Designing a minibinder for an archaeal DUF134 protein

How can a small protein grip a surface that mixes oily side chains with charged ones? This site, on a DUF134 domain-containing protein from Archaea, presents both across its helices and strands. A binder must cover nonpolar groups while leaving charges and backbone polar groups with water or a suitable partner.

Target sequence: MRRRRRGRRGRLPIQPKIREEPETKKLVPEPIQDETVILLEAAEFEAMRLVDFEGMYQEEAGGQMGVSRGTIWRLLQSGRIKVIKSILEGRPLLLKSDE

The starting binder, 74 residues long: SYRFRFIAEDDDGDRFIFTMVINEDGDGATLDFSYRPADEDASEDDEDFKFFLAIFKTLYNKFKKTLLKIIKKQ

Backbone model:
Amino acid sequence: MRRRRRGRRGRLPIQPKIREEPETKKLVPEPIQDETVILLEAAEFEAMRLVDFEGMYQEEAGGQMGVSRGTIWRLLQSGRIKVIKSILEGRPLLLKSDE
Amino acid sequence: SYRFRFIAEDDDGDRFIFTMVINEDGDGATLDFSYRPADEDASEDDEDFKFFLAIFKTLYNKFKKTLLKIIKKQ
Repeated sequence: MRRRRRGRRGRLPIQPKIREEPETKKLVPEPIQDETVILLEAAEFEAMRLVDFEGMYQEEAGGQMGVSRGTIWRLLQSGRIKVIKSILEGRPLLLKSDE
Repeated sequence: SYRFRFIAEDDDGDRFIFTMVINEDGDGATLDFSYRPADEDASEDDEDFKFFLAIFKTLYNKFKKTLLKIIKKQ
């Protein structure tokens, strides 16, 4: 990629939001106790999928995601807390998917 | 027992009913899951259910005492 272009044409004010999709997955407690949504980021989702669902060691997951093991550890800690909060606080959990 | 019920919904509007029950028995506590599609055709999205089930089971098994303490205080 190159850039030489400062905010040239690529930053036109009418640059459209091309493909915004509604949330593709959500987990909604019944009853909802707090309507404040918890947003689970795609990287947090992927780290938990590799480690907690697929059973990979954190170093292996880092290799697949192209990040360090320490980054995996931070993603897991953040994502796991969000899932726990959704359960205990009765808050909807919104998952970003498709990437 | 402690019961948590969720409606999982994908971007097509297909819904899955997911229930987690934490039972206390004479030796401690156990975790049971049940789930079903709200619509027969929604079974095609089973990977999301497997993900949620695996995550809840993993978190419960790893943090059982802490989770039970928090739940009992509510």

All structures and outcomes here are computed, with no measured affinity behind them. Each candidate is made from the best design so far and compared with it, and every mutation is in the binder.

Q: Phe6, on the binder's first strand, packs against target Leu27, Val28, Pro29 and Ile87, while loop residue Asp11 grazes target Glu23. What does Phe6Asn+Asp11Ser do?

A: It is predicted to diminish binding, and the complex cannot be modelled reliably. A polar amide may suit that oily patch poorly, though the pair leaves the cause open.

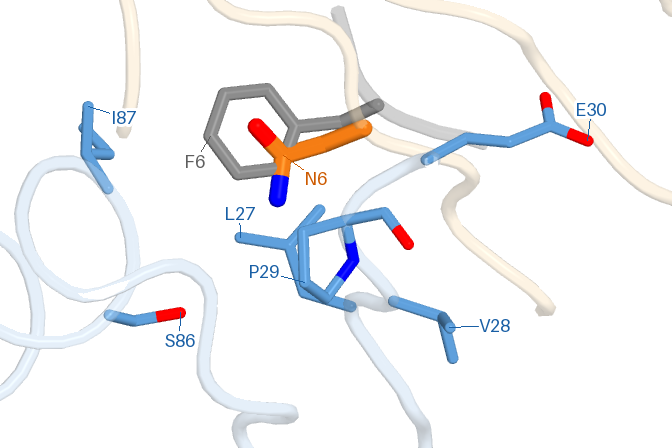
Phe6Asn near target Leu27, Pro29 and Ile87, with the old side chain gray, the new one orange and target residues blue. Throughout, dashed lines are the polar contacts of just the one model drawn; only those that persist from model to model count as bonds in the text.

Q: Besides Phe6 on its patch, the binder has helix residue Leu59 against target Arg80 and Val83. How does Phe6Met+Leu59Gly fare?

A: It scores about the same and is not kept. Met6 still covers target Leu27 and Pro29, suggesting that another nonpolar side chain can serve, while Gly59 only brushes target Ile84. Binder Phe63 gains packing on target Ile81, but binder Lys62 loses its salt bridge to target Asp52.

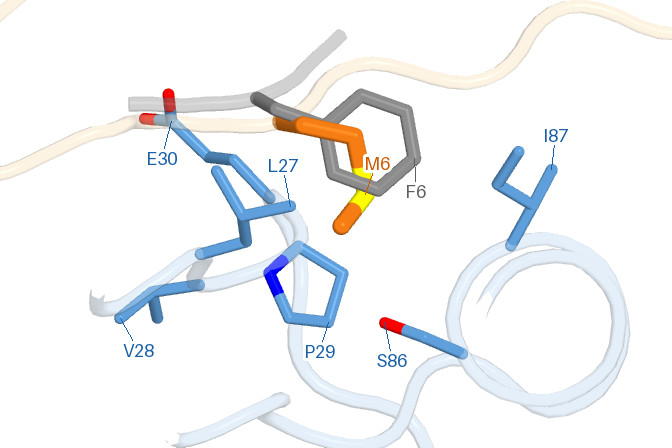
Phe6Met beside target Leu27, Val28, Pro29 and Ile87.

Q: Binder Arg5 and Ile7 form backbone hydrogen bonds with target Glu30 and Val28, respectively, and Arg5 also makes a salt bridge to Glu30. What about Arg5Gly+Ile7Val?

A: The candidate is predicted to bind more weakly, with no dependable placement. Glycine removes the charge and may loosen the strand, but valine's share is unknown.

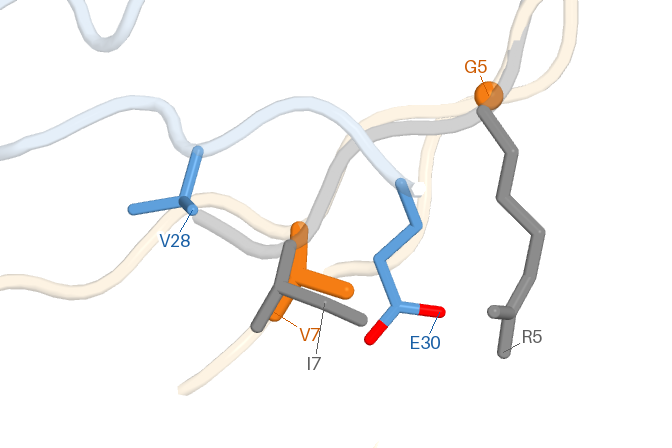
Arg5Gly+Ile7Val, laid onto the earlier pose, with target Val28 and Glu30.

Q: Ile55, on the binder's helix, rests against target Met48 and Val83. What follows from Ile55Trp?

A: Predicted binding is worse, and the arrangement of the chains becomes uncertain. The large indole ring probably crowds a space that isoleucine fits.

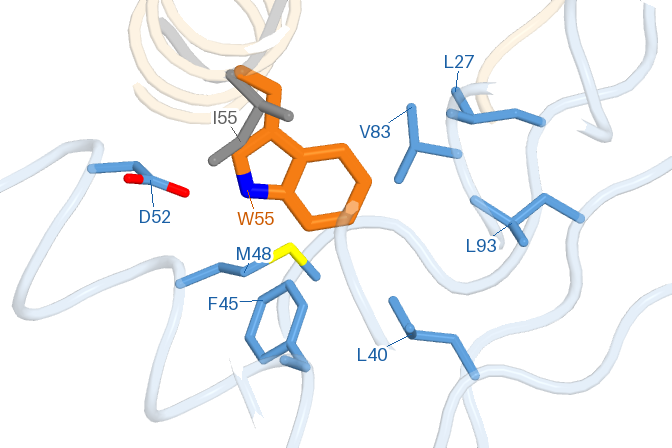
Ile55Trp among target Phe45, Met48, Asp52 and Val83.

Q: Returning to binder Phe6 and its patch around target Leu27 and Ile87, what does Phe6Asn do alone?

A: It scores far below the best design so far and yields no trustworthy complex. Asparagine likely covers the patch poorly and gives up water without finding hydrogen-bond partners.

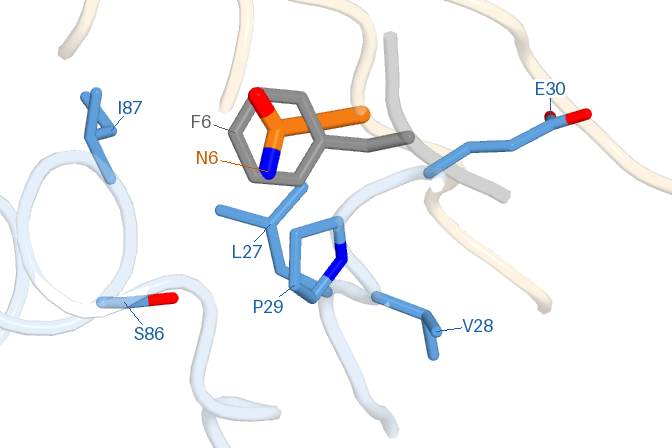
Phe6Asn with target Leu27, Pro29 and Ile87.

Q: Binder Arg5 pairs with target Glu30, and Phe6 lies against target Pro29 and its neighbours. How does Arg5Glu+Phe6Gly compare?

A: It is predicted to bind far more weakly, and its position is unresolved. Glu5 could repel target Glu30 and Gly6 offers no side chain for packing, so either may be responsible.

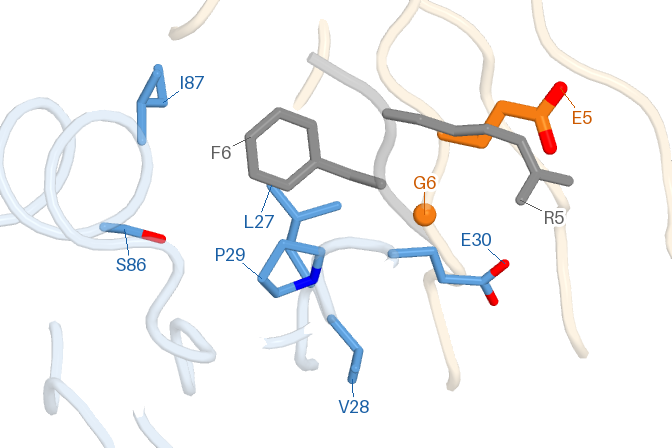
Arg5Glu+Phe6Gly near target Leu27, Pro29, Glu30 and Ile87.

Q: Binder Glu9 packs on target Lys26 and pairs with its backbone, while terminal Gln74 hydrogen-bonds to the backbone of target Leu88. What comes of Glu9Asn+Gln74Glu?

A: It is inferior by the score, with no reliable docking. Asparagine is less suited to strands, and glutamate lacks glutamine's hydrogen-bond donor; either could matter.

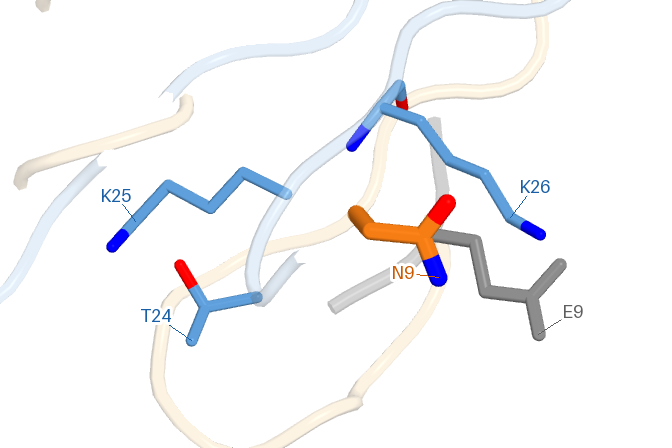
Glu9Asn, laid onto the earlier pose, beside target Thr24, Lys25 and Lys26.

Q: Binder Phe6 sits against target Leu27, Val28, Pro29 and Ile87. What happens with Phe6Lys?

A: Predicted binding falls sharply, and the model cannot settle the binder's position. Lysine is long and flexible like methionine, but burying its charged tip is probably costly.

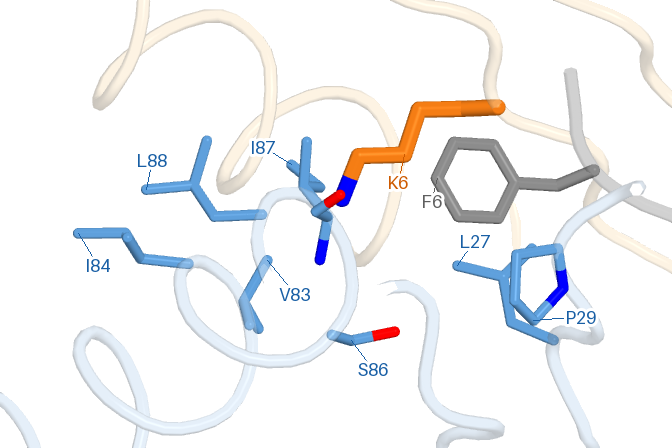
Phe6Lys, laid onto the earlier pose, among target Leu27, Pro29, Val83 and Ile87.

Q: Leu67, late in the binder's helix, lightly touches target Ile84 and Leu88. What does Leu67Pro do?

A: It is predicted to bind worse, leaving the complex in doubt. Proline lacks a backbone amide hydrogen and likely distorts the helix.

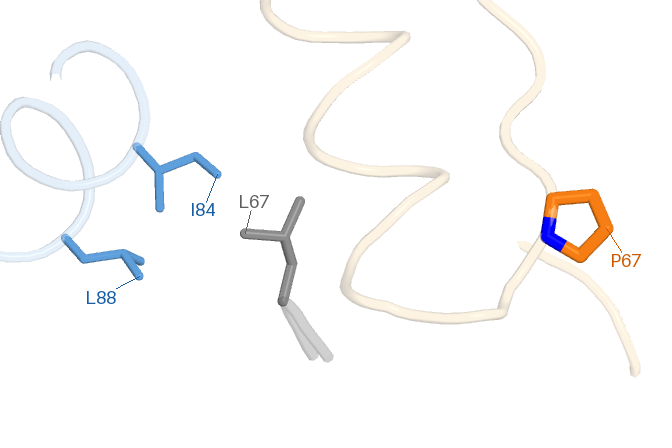
Leu67Pro, laid onto the earlier pose, near target Ile84 and Leu88.

Q: Binder Glu9 lies along target Lys26, and Met20, on the second strand, packs on target Ile87. How does Glu9Arg+Met20Arg score?

A: Far below the best design so far, and without a credible placement. Arg9 may repel the target's lysines, while Arg20 brings charge to an oily contact; their effects cannot be separated.

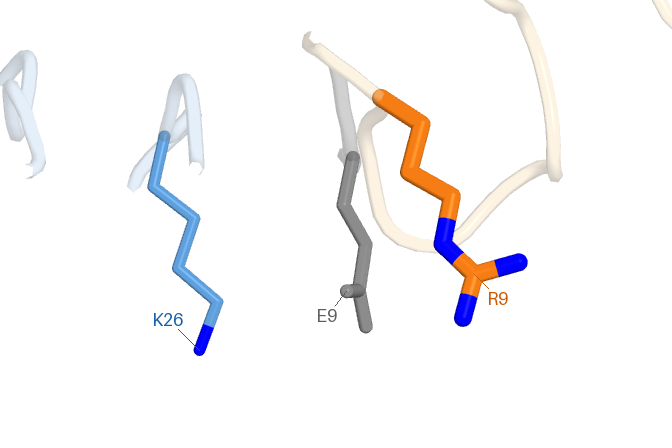
Glu9Arg next to target Lys26.

Q: Phe51, early in the binder's helix, packs on target Phe45 and Arg49. What about Phe51Ile?

A: It is predicted to bind far more tightly and becomes the best design so far. Ile51 keeps those partners and adds target Phe53, so a compact, branched side chain may nest better between the rings. Elsewhere, binder Phe4 reaches target Leu88 and binder Asp46 forms a salt bridge with target Lys25.

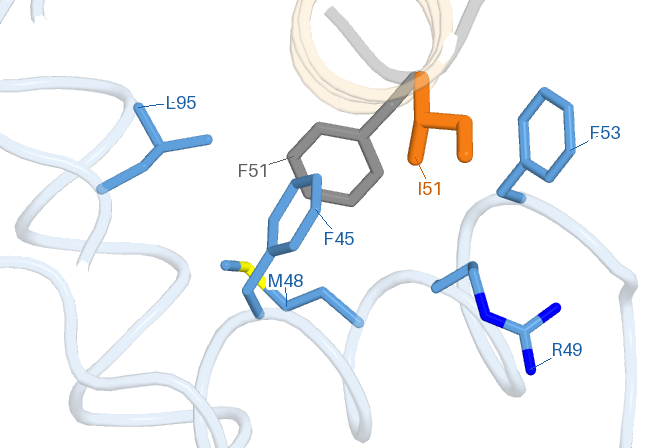
Phe51Ile among target Phe45, Met48, Arg49 and Phe53.

Q: In this design, binder Asp48 forms a salt bridge with target Lys25 and touches Phe45 and Leu95, while binder Phe56 covers target Val83, Ile84 and Ile87. What does Asp48Glu+Phe56Lys do?

A: It is predicted to diminish binding greatly, with no convincing complex. Lysine against that oily helix face is the likelier cause, although the longer acid may contribute.

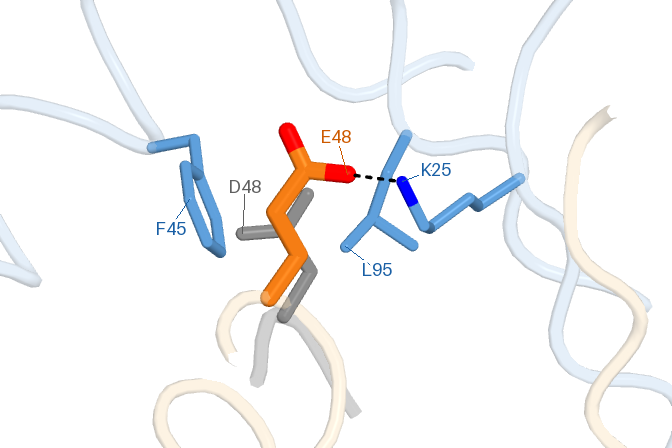
Asp48Glu near target Lys25, Phe45 and Leu95.

Q: Ala8, on the binder's first strand, makes only glancing contact with target Lys26 and Leu27. How does Ala8Ile fare?

A: It scores far lower. Ile8 packs on target Leu27, but binder Asp46 and Phe49 lose target Lys25, and binder Asp48 loses target Phe45. The added bulk may push neighbouring contacts apart.

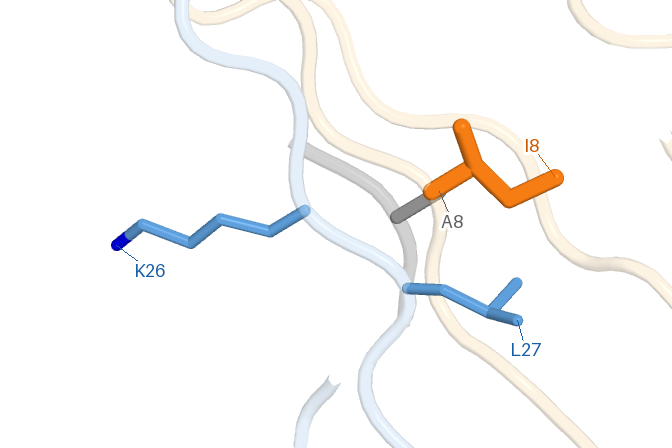
Ala8Ile beside target Lys26 and Leu27.

Q: Asp12, in a binder loop, has no lasting contact with the target. What follows from Asp12Lys?

A: Predicted binding is essentially unchanged, and the mutation is not kept. Lys12 also stays clear of the target, which probably explains why reversing the charge matters little.

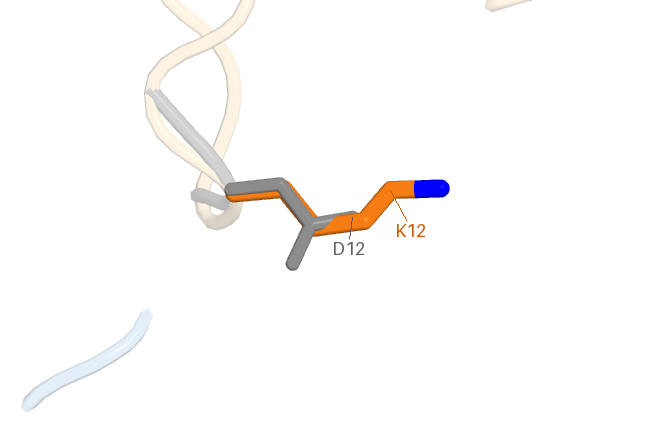
Asp12Lys, with no target residue close enough to draw.

Q: Binder Arg5 holds target Glu30 through backbone pairing, packing and a salt bridge, and loop residue Asp46 pairs with target Lys25. What about Arg5Gln+Asp46Phe?

A: The candidate is predicted to bind worse. Gln5 keeps the backbone bond and packing, while Phe46 just skims target Thr24. Both salt bridges disappear, which may outweigh a new one from binder Asp11 to target Lys25.

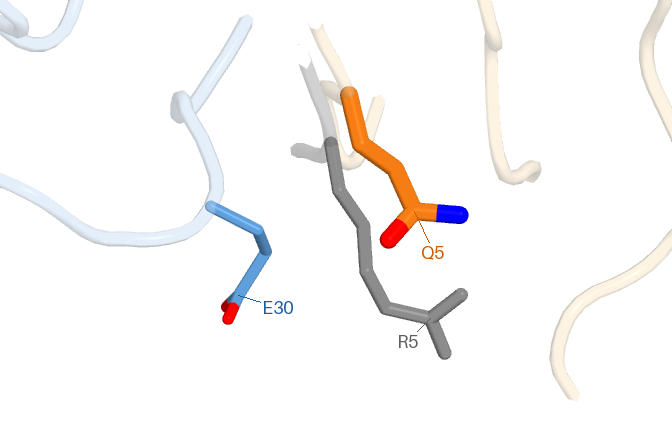
Arg5Gln beside target Glu30.

Q: Binder Asp12 stands clear of the target, while helix residue Phe52 packs on target Leu27, Val83 and Leu93. How does Asp12Lys+Phe52Trp compare?

A: It is predicted to boost binding greatly, and both mutations are carried forward. Trp52 spans target Leu27, Phe45, Leu93 and Leu95, and binder Glu9 gains a backbone bond to target Lys25, although the Asp46 salt bridge is lost. Lys12 remains out of contact and did little alone, so the gain probably comes from the larger ring filling this nonpolar pocket.

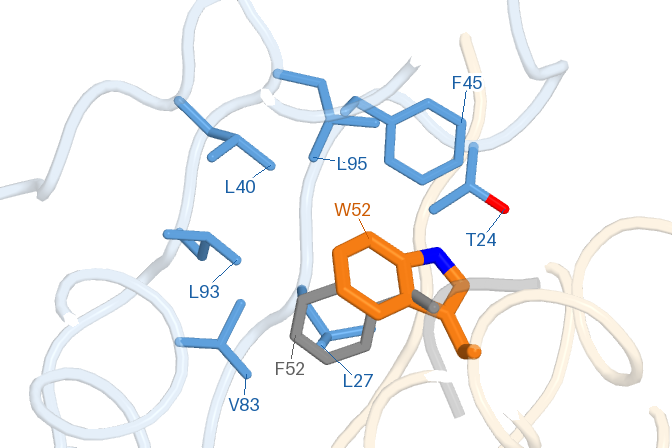
Phe52Trp among target Leu27, Phe45, Leu93 and Leu95.

Q: With Trp52 in place, binder Ala8 grazes target Thr24, Lys26 and Leu27. What does Ala8Ile do here?

A: It is far inferior by the score. Ile8 packs on target Thr24 and Leu27, but binder Phe18 loses Leu27, and binder Asp10 and Asp46 approach the like charge of target Glu23. Again, extra bulk seems to disturb the surrounding fit.

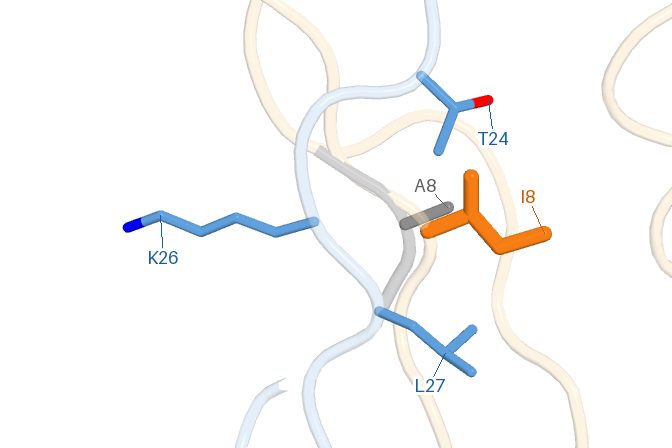
Ala8Ile near target Thr24, Lys26 and Leu27.

Q: Binder loop residue Asp11 brushes target Glu23 and Lys25. What comes of Asp11Ile?

A: It scores about level and is not adopted. Ile11 packs on target Lys25 and binder Arg15 forms a salt bridge with target Glu23, but binder Asp10 nears that same acid, perhaps cancelling the gain.

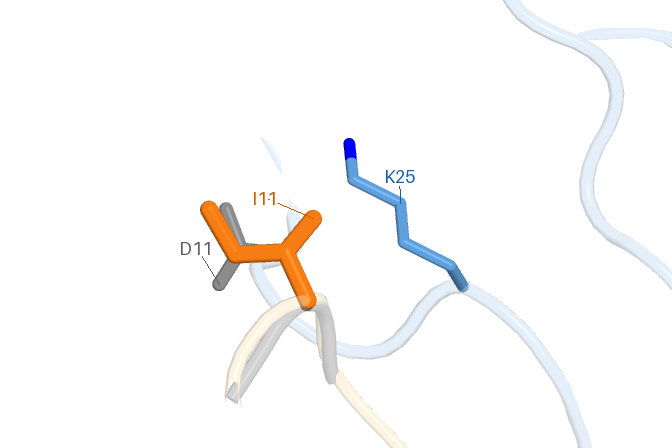
Asp11Ile beside target Lys25.

Q: Phe63, on the binder's helix, packs against target Ile84. How does Phe63Tyr fare?

A: It is predicted to bind much more weakly. Tyr63 still packs on Ile84, so the contacts do not explain the drop; a partly buried hydroxyl is one possibility.

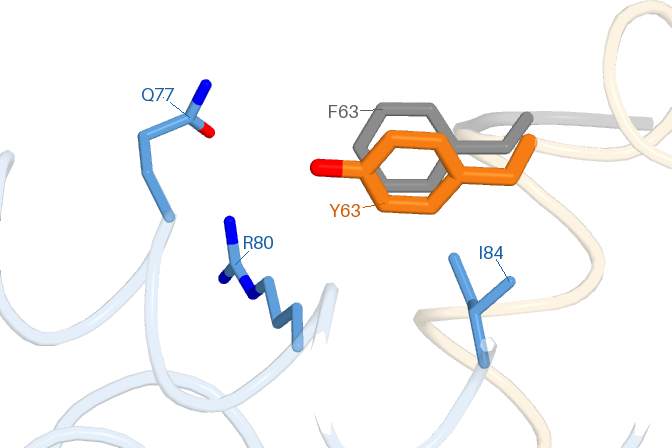
Phe63Tyr with target Gln77, Arg80 and Ile84.

The best design overall carries Asp12Lys+Phe51Ile+Phe52Trp. It scores far above the start, and its interface is modelled with confidence.

Final sequence: SYRFRFIAEDDKGDRFIFTMVINEDGDGATLDFSYRPADEDASEDDEDFKIWLAIFKTLYNKFKKTLLKIIKKQ

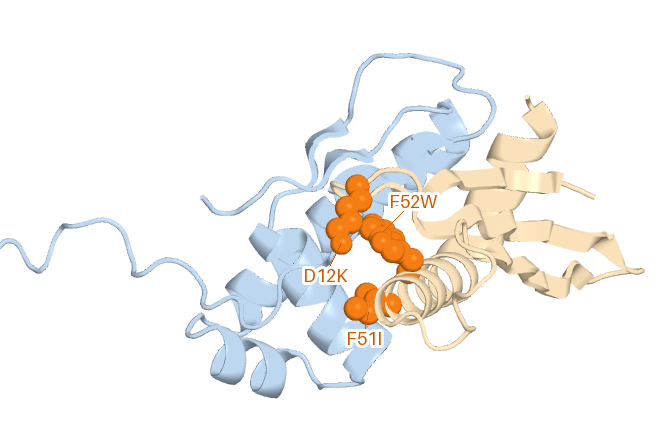
The final complex, with the target pale blue, the binder pale orange and side chains that differ from the start as orange spheres.

For this target, the predictions favor strand pairing beside a closely fitted nonpolar surface. Binder Arg5, Ile7 and Glu9 bond to the target backbone between Lys25 and Glu30. Position 6 needs a nonpolar side chain against target Pro29 and Ile87, preferably phenylalanine or perhaps methionine, and position 8 is best left as small alanine.

On the binder's helix, the predictions favor compact isoleucine at 51, against target Phe45, Arg49 and Phe53, and broad tryptophan at 52, against target Leu27, Phe45, Leu93 and Leu95. Binder Ile55, Phe56, Leu59 and Phe63 continue the oily face over target Met48, Val83, Ile84 and Ile87, and the helix's end covers target Leu88. Binder loop positions 11 and 12 appear more tolerant.

The predictions argue against polar or charged groups at binder position 6, isoleucine at 8, tryptophan at 55, tyrosine at 63 and proline at 67. With less certainty, because these mutations came in pairs, they also discourage replacing Arg5 or Glu9 and placing charge at 20 or 56.